The target is a DUF6916 domain-containing protein from unclassified Massilia, possibly just one domain of it.

Target sequence: MSILISAFTLAGFSAHLGSAFTLNGSDGLALTLAEAESLPGQAPGASSFSLIFRGPAHALLEQATHTLAHPAMGLLSLFLVPVGREADGVHYQAIFN

Starting binder sequence: MLRIVDSEMYEIELDGEKRYHFILYLEDPETGDILIFATRSEDYEELLGFTEDDVPEEVKERFRRR

Modelled complex:
Amino acid sequence: MSILISAFTLAGFSAHLGSAFTLNGSDGLALTLAEAESLPGQAPGASSFSLIFRGPAHALLEQATHTLAHPAMGLLSLFLVPVGREADGVHYQAIFN
Amino acid sequence: MLRIVDSEMYEIELDGEKRYHFILYLEDPETGDILIFATRSEDYEELLGFTEDDVPEEVKERFRRR
């Protein structure tokens, strides 16, 4: 068995598009991973990427670092930025460097 | 010490209110690597005073460890 410290890569997140990430310490508030895209202008071998999460339209999270839990990916802390509020929910961007 | 080498600003709307979505590019002068940081503000002039101290420490620590 290979022990991998993290699958927190663009490919790792892309494998979980459409799945729910749950805020720790909230009433089980779930954010759906809607997009995962690479960002340009990176040094070779280093790759920052952008994630878009969608949450409930009626609950706007603060722009802050939040801890999210995912059954396959475990716990991760992401700085979430609300970038839109639509009928289908609030959209948050997190950039993973 | 990271320094800002580029920035982008996009006008967005939240709850009927105008807001500004900043994308900041911060270079580590020792490695040449670029940290990309997104943030939102009610005031477009906040971009003018932005420094690395405004980037959350956990974001900078993850960047340094990659």

Structures and binding effects here are computed, not measured, and may be mistaken.

The first mutant of the starting binder, our initial reference, is p.Ile12Thr + p.Ile34Lys. Ile12 rests against target Val83, while Ile34 grazes target Gly41, Gln42, Ser48 and Asn97. The pair is computed to be strongly unfavorable, and no reliable pose emerges. Both sites trade a hydrocarbon side chain for a polar one, which may weaken packing, though neither can be blamed alone.

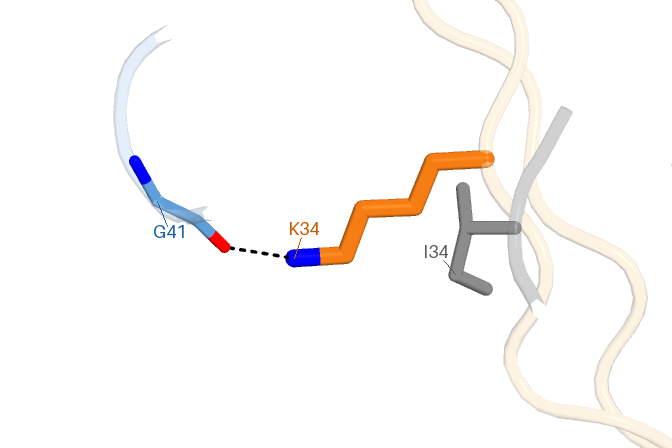
The p.Ile34Lys site near target Gly41, with the old side chain gray, the new one orange and the target blue. These views use one predicted model apiece and draw its polar contacts as dashes; the discussion ignores those that don't recur across predictions.

In p.Phe37Leu + p.Phe63Gln, the binder gives up rings that lie against target Phe79 and Asn97, respectively. This mutant scores far below the reference. Its placement is uncertain, but leucine probably offers target Phe79 less surface than a flat ring does.

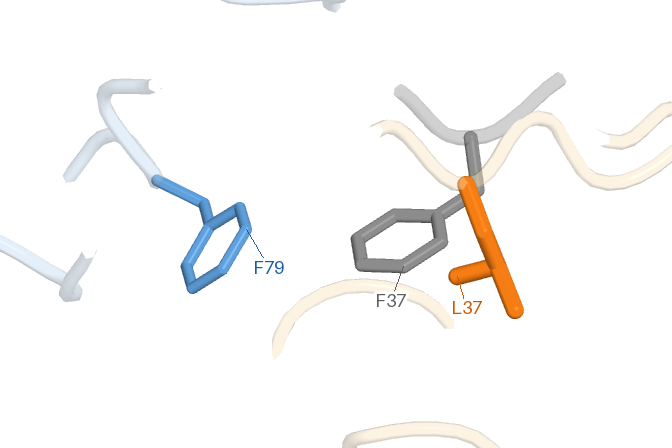
The p.Phe37Leu site and target Phe79, with the mutant overlaid on the reference pose.

Next comes p.Ile34Arg + p.Arg66Glu. Ile34 has only glancing contacts, and Arg66, the binder's last residue, hydrogen-bonds to target Ser48. Binding is predicted to be badly impaired, with no dependable pose. Glutamate cannot donate hydrogen bonds as arginine does, which may be part of the cost.

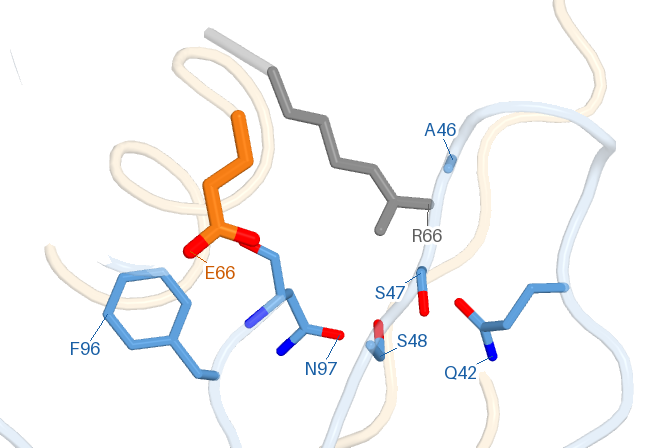
The p.Arg66Glu site near target Ser47, Ser48 and Asn97, overlaid on the reference pose.

The mutant p.Ala38Leu + p.Arg40Asn alters the binder's third strand. Ala38 touches target Ile95, while Arg40 lies against target Pro82 and hydrogen-bonds to its backbone. Arg40's own backbone bonds to target Gln63. The mutations are expected to hurt greatly, and the model finds no convincing complex. Leucine may be too bulky here, or asparagine too short and polar to cover target Pro82.

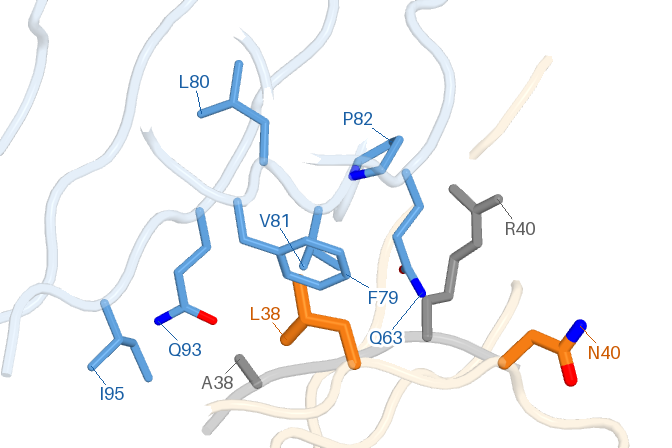
The p.Ala38Leu and p.Arg40Asn sites near target Gln63, Pro82 and Ile95, overlaid on the reference pose.

With p.Phe37Ile + p.Phe63Ser, the rings facing target Phe79 and Asn97 are replaced again. The result falls far below the reference and yields no trustworthy pose. At least one phenylalanine seems important, for the interface or for the binder's own fold.

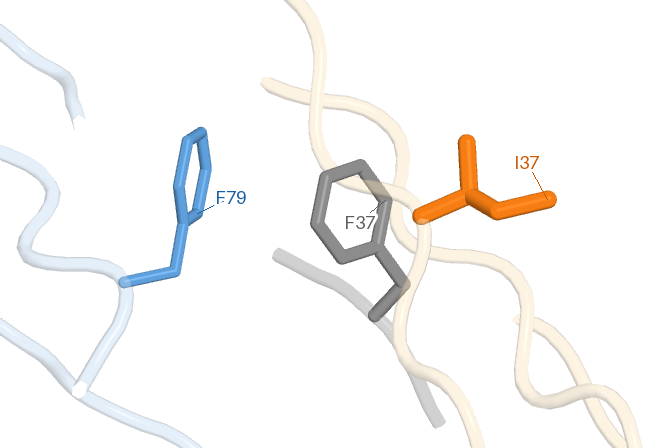
The p.Phe37Ile site and target Phe79, overlaid on the reference pose.

The pair p.Ala38Pro + p.Arg40Ile revisits the strand residues that meet target Ile95, Gln63 and Pro82. It is predicted to improve binding and becomes the reference. Pro38 keeps its contact with target Ile95, Ile40 stays against target Pro82, and both now reach target Val81. The backbone bond to target Gln63 survives, and binder Arg66 picks up target Asn97. Fuller coverage of this nonpolar patch plausibly outweighs the lost arginine hydrogen bond, though the credit cannot be divided.

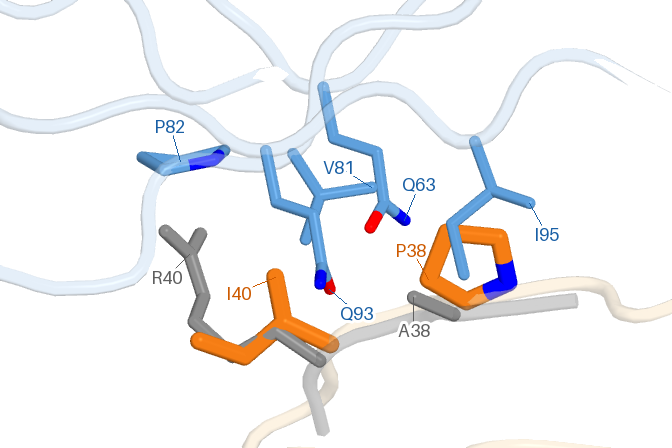
The p.Ala38Pro and p.Arg40Ile sites with target Gln63, Val81, Pro82 and Ile95.

Building on that comes p.Tyr10Arg + p.Ile36Val. Tyr10, in the first strand, has no lasting target contact. Ile36 sits against target Leu39 and Ile95, with a backbone hydrogen bond to target Asn97. This mutant scores above the reference and replaces it. Val36 preserves those interactions, Arg10 brushes target Val83, and binder Arg62 takes over from Arg66 against target Asn97. These modest shifts do not clearly explain the gain.

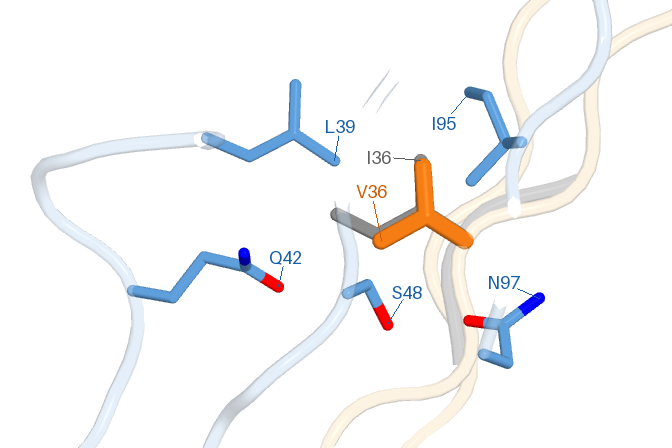
The p.Ile36Val site with target Leu39, Ile95 and Asn97.

In p.Asp15Glu + p.Leu35Ala, the loop residue Asp15 starts out salt-bridged to target Arg85, and Leu35 skims target Asn97. The combination is computed to be very unfavorable. Glu15 keeps the bridge and reaches target Leu60, while Ala35 settles against target Asn97. Despite gains elsewhere, binder Arg62, Phe63 and Arg66 lose their links to target Ser77, Asn97 and Ser48, respectively. That loosening of the binder's C-terminal end may be the cost.

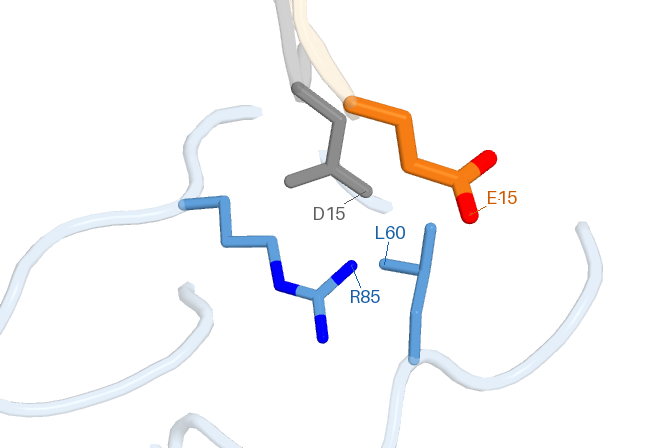
The p.Asp15Glu site with target Leu60 and Arg85.

Now consider p.His21Asn + p.Ile34Thr. His21, in the second strand, leans on target Val83 and hydrogen-bonds to target Gln93, whereas Ile34 is peripheral. A large loss of binding is predicted. Asn21 drops the hydrogen bond and only grazes target Val81 and Val83, while Thr34 remains marginal. Binder Pro56 also leaves target Phe79, and Arg62 leaves target Ser77 and Asn97. Histidine may fit because its ring combines packing with hydrogen bonding.

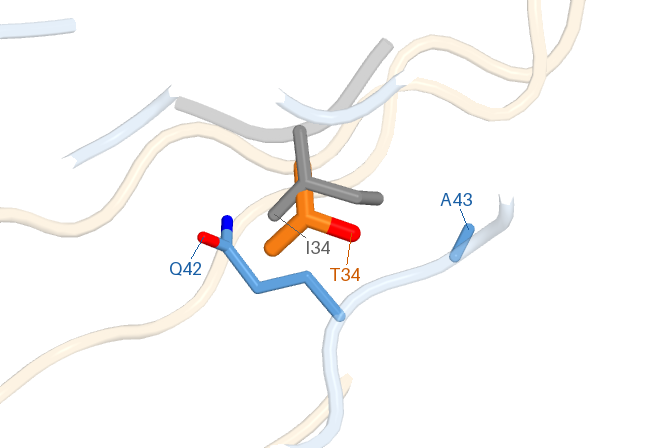
The p.Ile34Thr site with target Gln42 and Ala43.

The mutations p.Val36Leu + p.Ile40Tyr enlarge the residue facing target Leu39 and Ile95 and the one facing target Val81 and Pro82. Together they score well below the reference. Leu36 loses target Ile95, while Tyr40 keeps its partners and adds packing with target Gln63. The binder's C-terminal end releases target Asn97 and Ser48. These strand sites may prefer the shape of valine and isoleucine, which branch near the backbone.

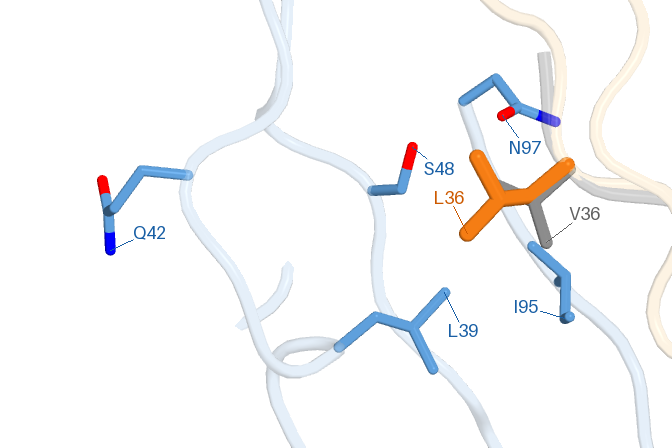
The p.Val36Leu site with target Leu39, Ile95 and Asn97.

For p.Arg10Leu + p.Arg66Glu, the starting contacts are Arg10's light touch on target Val83 and Arg66's hydrogen bonds to target Ser47 and Ser48. The swap is expected to hurt considerably. Leu10 finds no stable partner, Glu66 merely brushes target Asn97, and binder Arg62 and Phe63 lose that residue. The vanished serine bonds suggest that this target loop suits a long hydrogen-bond donor.

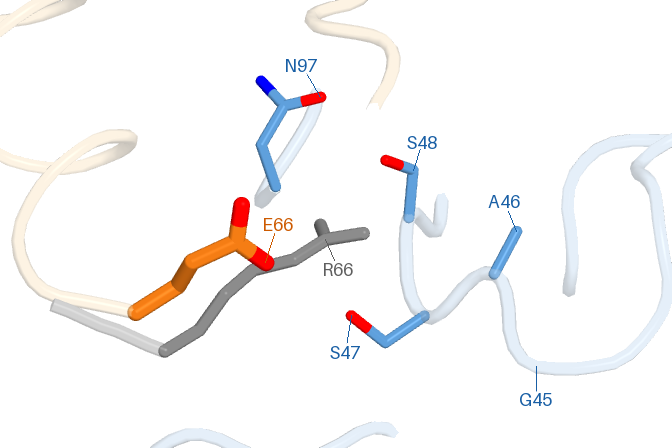
The p.Arg66Glu site with target Ser47, Ser48 and Asn97.

In p.Leu14Gln + p.Val36Ile, Leu14 initially covers target Pro82, Gly84 and Arg85, and Val36 meets target Leu39 and Ile95. The mutant is computed to be highly unfavorable and has no reliable pose. Since isoleucine served at position 36 in earlier references, polar Gln14 is the likelier cause.

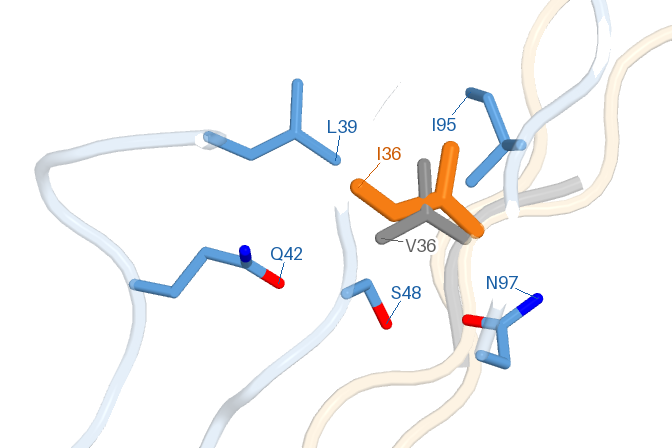
The p.Val36Ile site near target Leu39, Ile95 and Asn97, overlaid on the reference pose.

The pair p.Leu14Gln + p.Ile34Asn alters the same leucine and the isoleucine that skirts target Gln42, Ser48 and Asn97. It scores far below the reference, again without a credible complex. Gln14 remains suspect, but every polar replacement of Ile34 has also come with a large loss, so that residue may matter more than its contacts suggest.

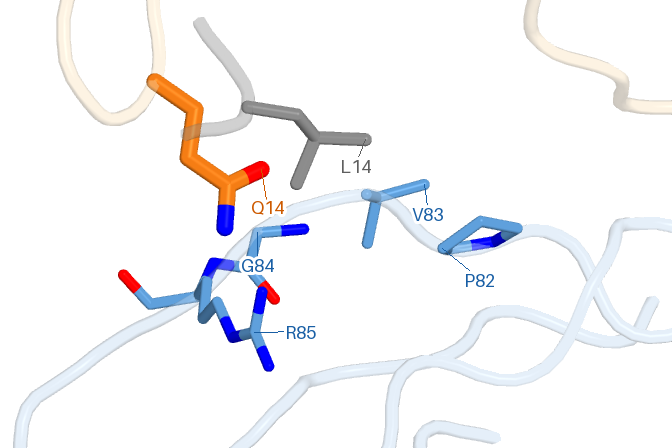
The p.Leu14Gln site near target Pro82, Gly84 and Arg85, overlaid on the reference pose.

With p.Leu14Met + p.Leu35Phe, the leucines beside target Pro82 and Asn97 give way to other nonpolar residues. This is predicted to impair binding sharply. Met14 keeps target Pro82 and reaches target Leu60 but abandons target Gly84 and Arg85. Phe35 presses against target Asn97, as does binder Arg66, which loses its bond to target Ser48. Position 14 may need leucine's shape as well as its greasiness.

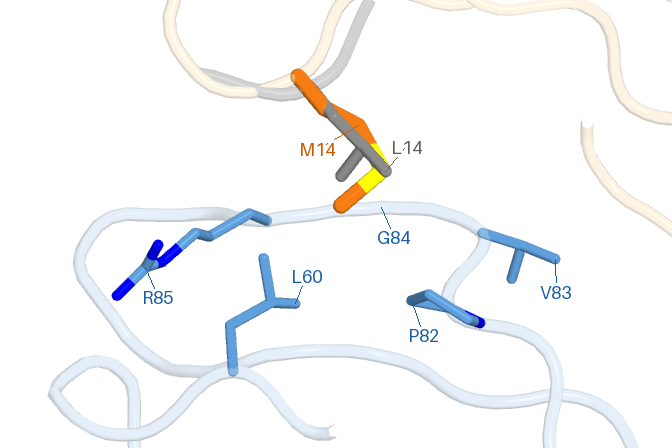
The p.Leu14Met site with target Leu60, Pro82, Gly84 and Arg85.

The mutant p.Asp15Tyr + p.Asp33Tyr replaces the salt-bridge partner of target Arg85 and an aspartate that just reaches target Ala46. It is computed to be markedly unfavorable. Tyr15 touches target Leu60, Arg85 and Val90 and hydrogen-bonds to the backbone of target Ala57, while Tyr33 lies against target Ala43 and Ala46. The added surface apparently cannot offset the losses, which include the salt bridge.

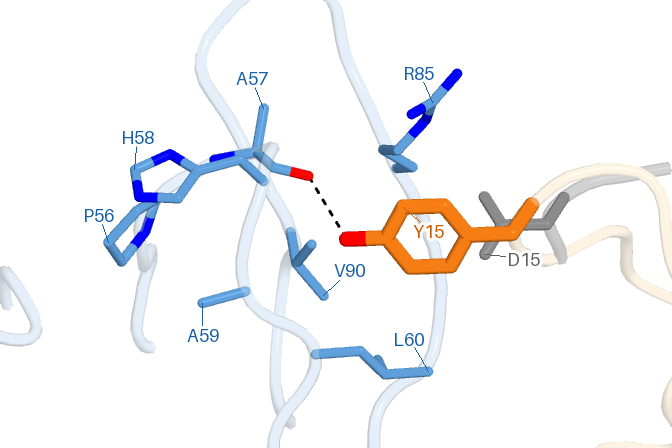
The p.Asp15Tyr site with target Ala57, Leu60, Arg85 and Val90.

In p.Arg62Ile + p.Arg66Gln, the helical Arg62 begins against target Phe96 and Asn97, hydrogen-bonded to the backbone of target Ser77. Arg66 bonds to target Ser47 and Ser48. These mutations are expected to hurt a great deal. Ile62 only skims target Thr65 and Ser77, Gln66 shifts to target Phe96, and binder Val59 meets target Phe79. Neither replacement reproduces the arginines' hydrogen bonds, a likely reason for the drop.

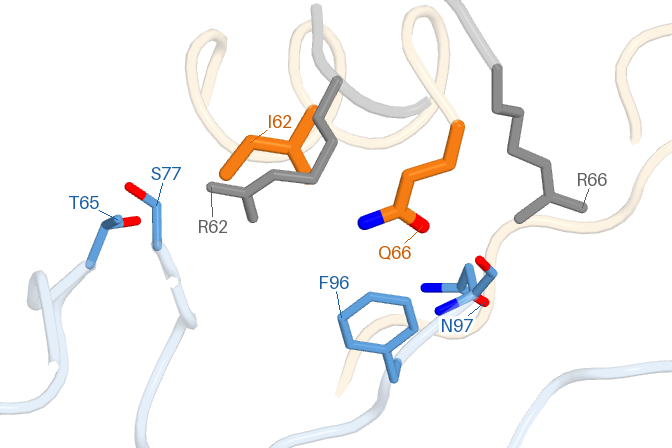
The p.Arg62Ile and p.Arg66Gln sites near target Thr65, Ser77, Phe96 and Asn97, with the reference binder overlaid on the new pose.

The pair p.Asp33Asn + p.Arg62Lys changes the aspartate near target Ala46 and the arginine spanning target Ser77, Phe96 and Asn97. It scores below the reference. Asn33 has no persistent contact, and Lys62 keeps the bond to target Ser77 but loses the packing. Binder Phe63 and Arg66 also let go of target Asn97 and Ser48. Charge alone seems insufficient, perhaps because lysine lacks arginine's broad, flat tip.

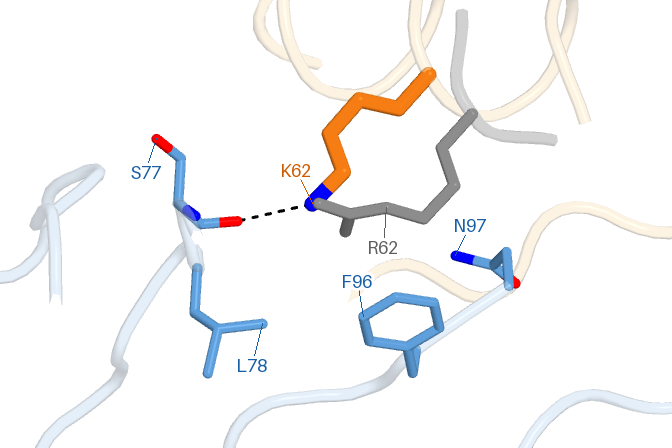
The p.Arg62Lys site with target Ser77, Phe96 and Asn97.

The best design overall carries p.Tyr10Arg + p.Ile36Val + p.Ala38Pro + p.Arg40Ile. It scores far above the start, with a confidently predicted interface.

Final binder sequence: MLRIVDSEMREIELDGEKRYHFILYLEDPETGDILVFPTISEDYEELLGFTEDDVPEEVKERFRRR

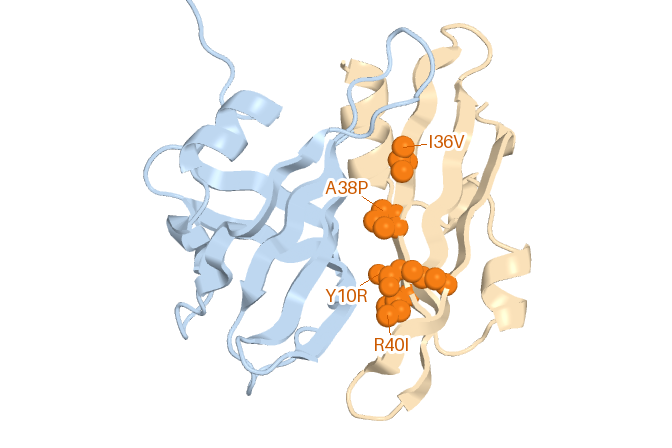
The final complex, with the target pale blue, the binder pale orange and the mutated side chains as orange spheres.

For this target, the predictions favor compact nonpolar residues along the binder's third strand: Val36, Pro38 and Ile40 cover target Leu39, Ile95, Val81 and Pro82, supported by backbone bonds to target Asn97 and Gln63. They also favor keeping aromatic Phe37 against target Phe79 and Phe63 against target Asn97, with branched Ile12 and Leu14 over target Pro82 to Arg85.

Around that core, the favored polar pairings are binder Asp15 with target Arg85, His21 with target Gln93, Arg62 with the backbone of target Ser77, and Arg66 with target Ser47 and Ser48. Binder Thr39 and Glu58, never varied, hydrogen-bond to target Gln63 and Thr65.

The predictions discourage leucine at binder positions 36 and 38, tyrosine at 40, polar residues at 12, 14 and 34, and the loss of Arg62 or Arg66. Because every mutation came with a partner, each of these preferences is an inference.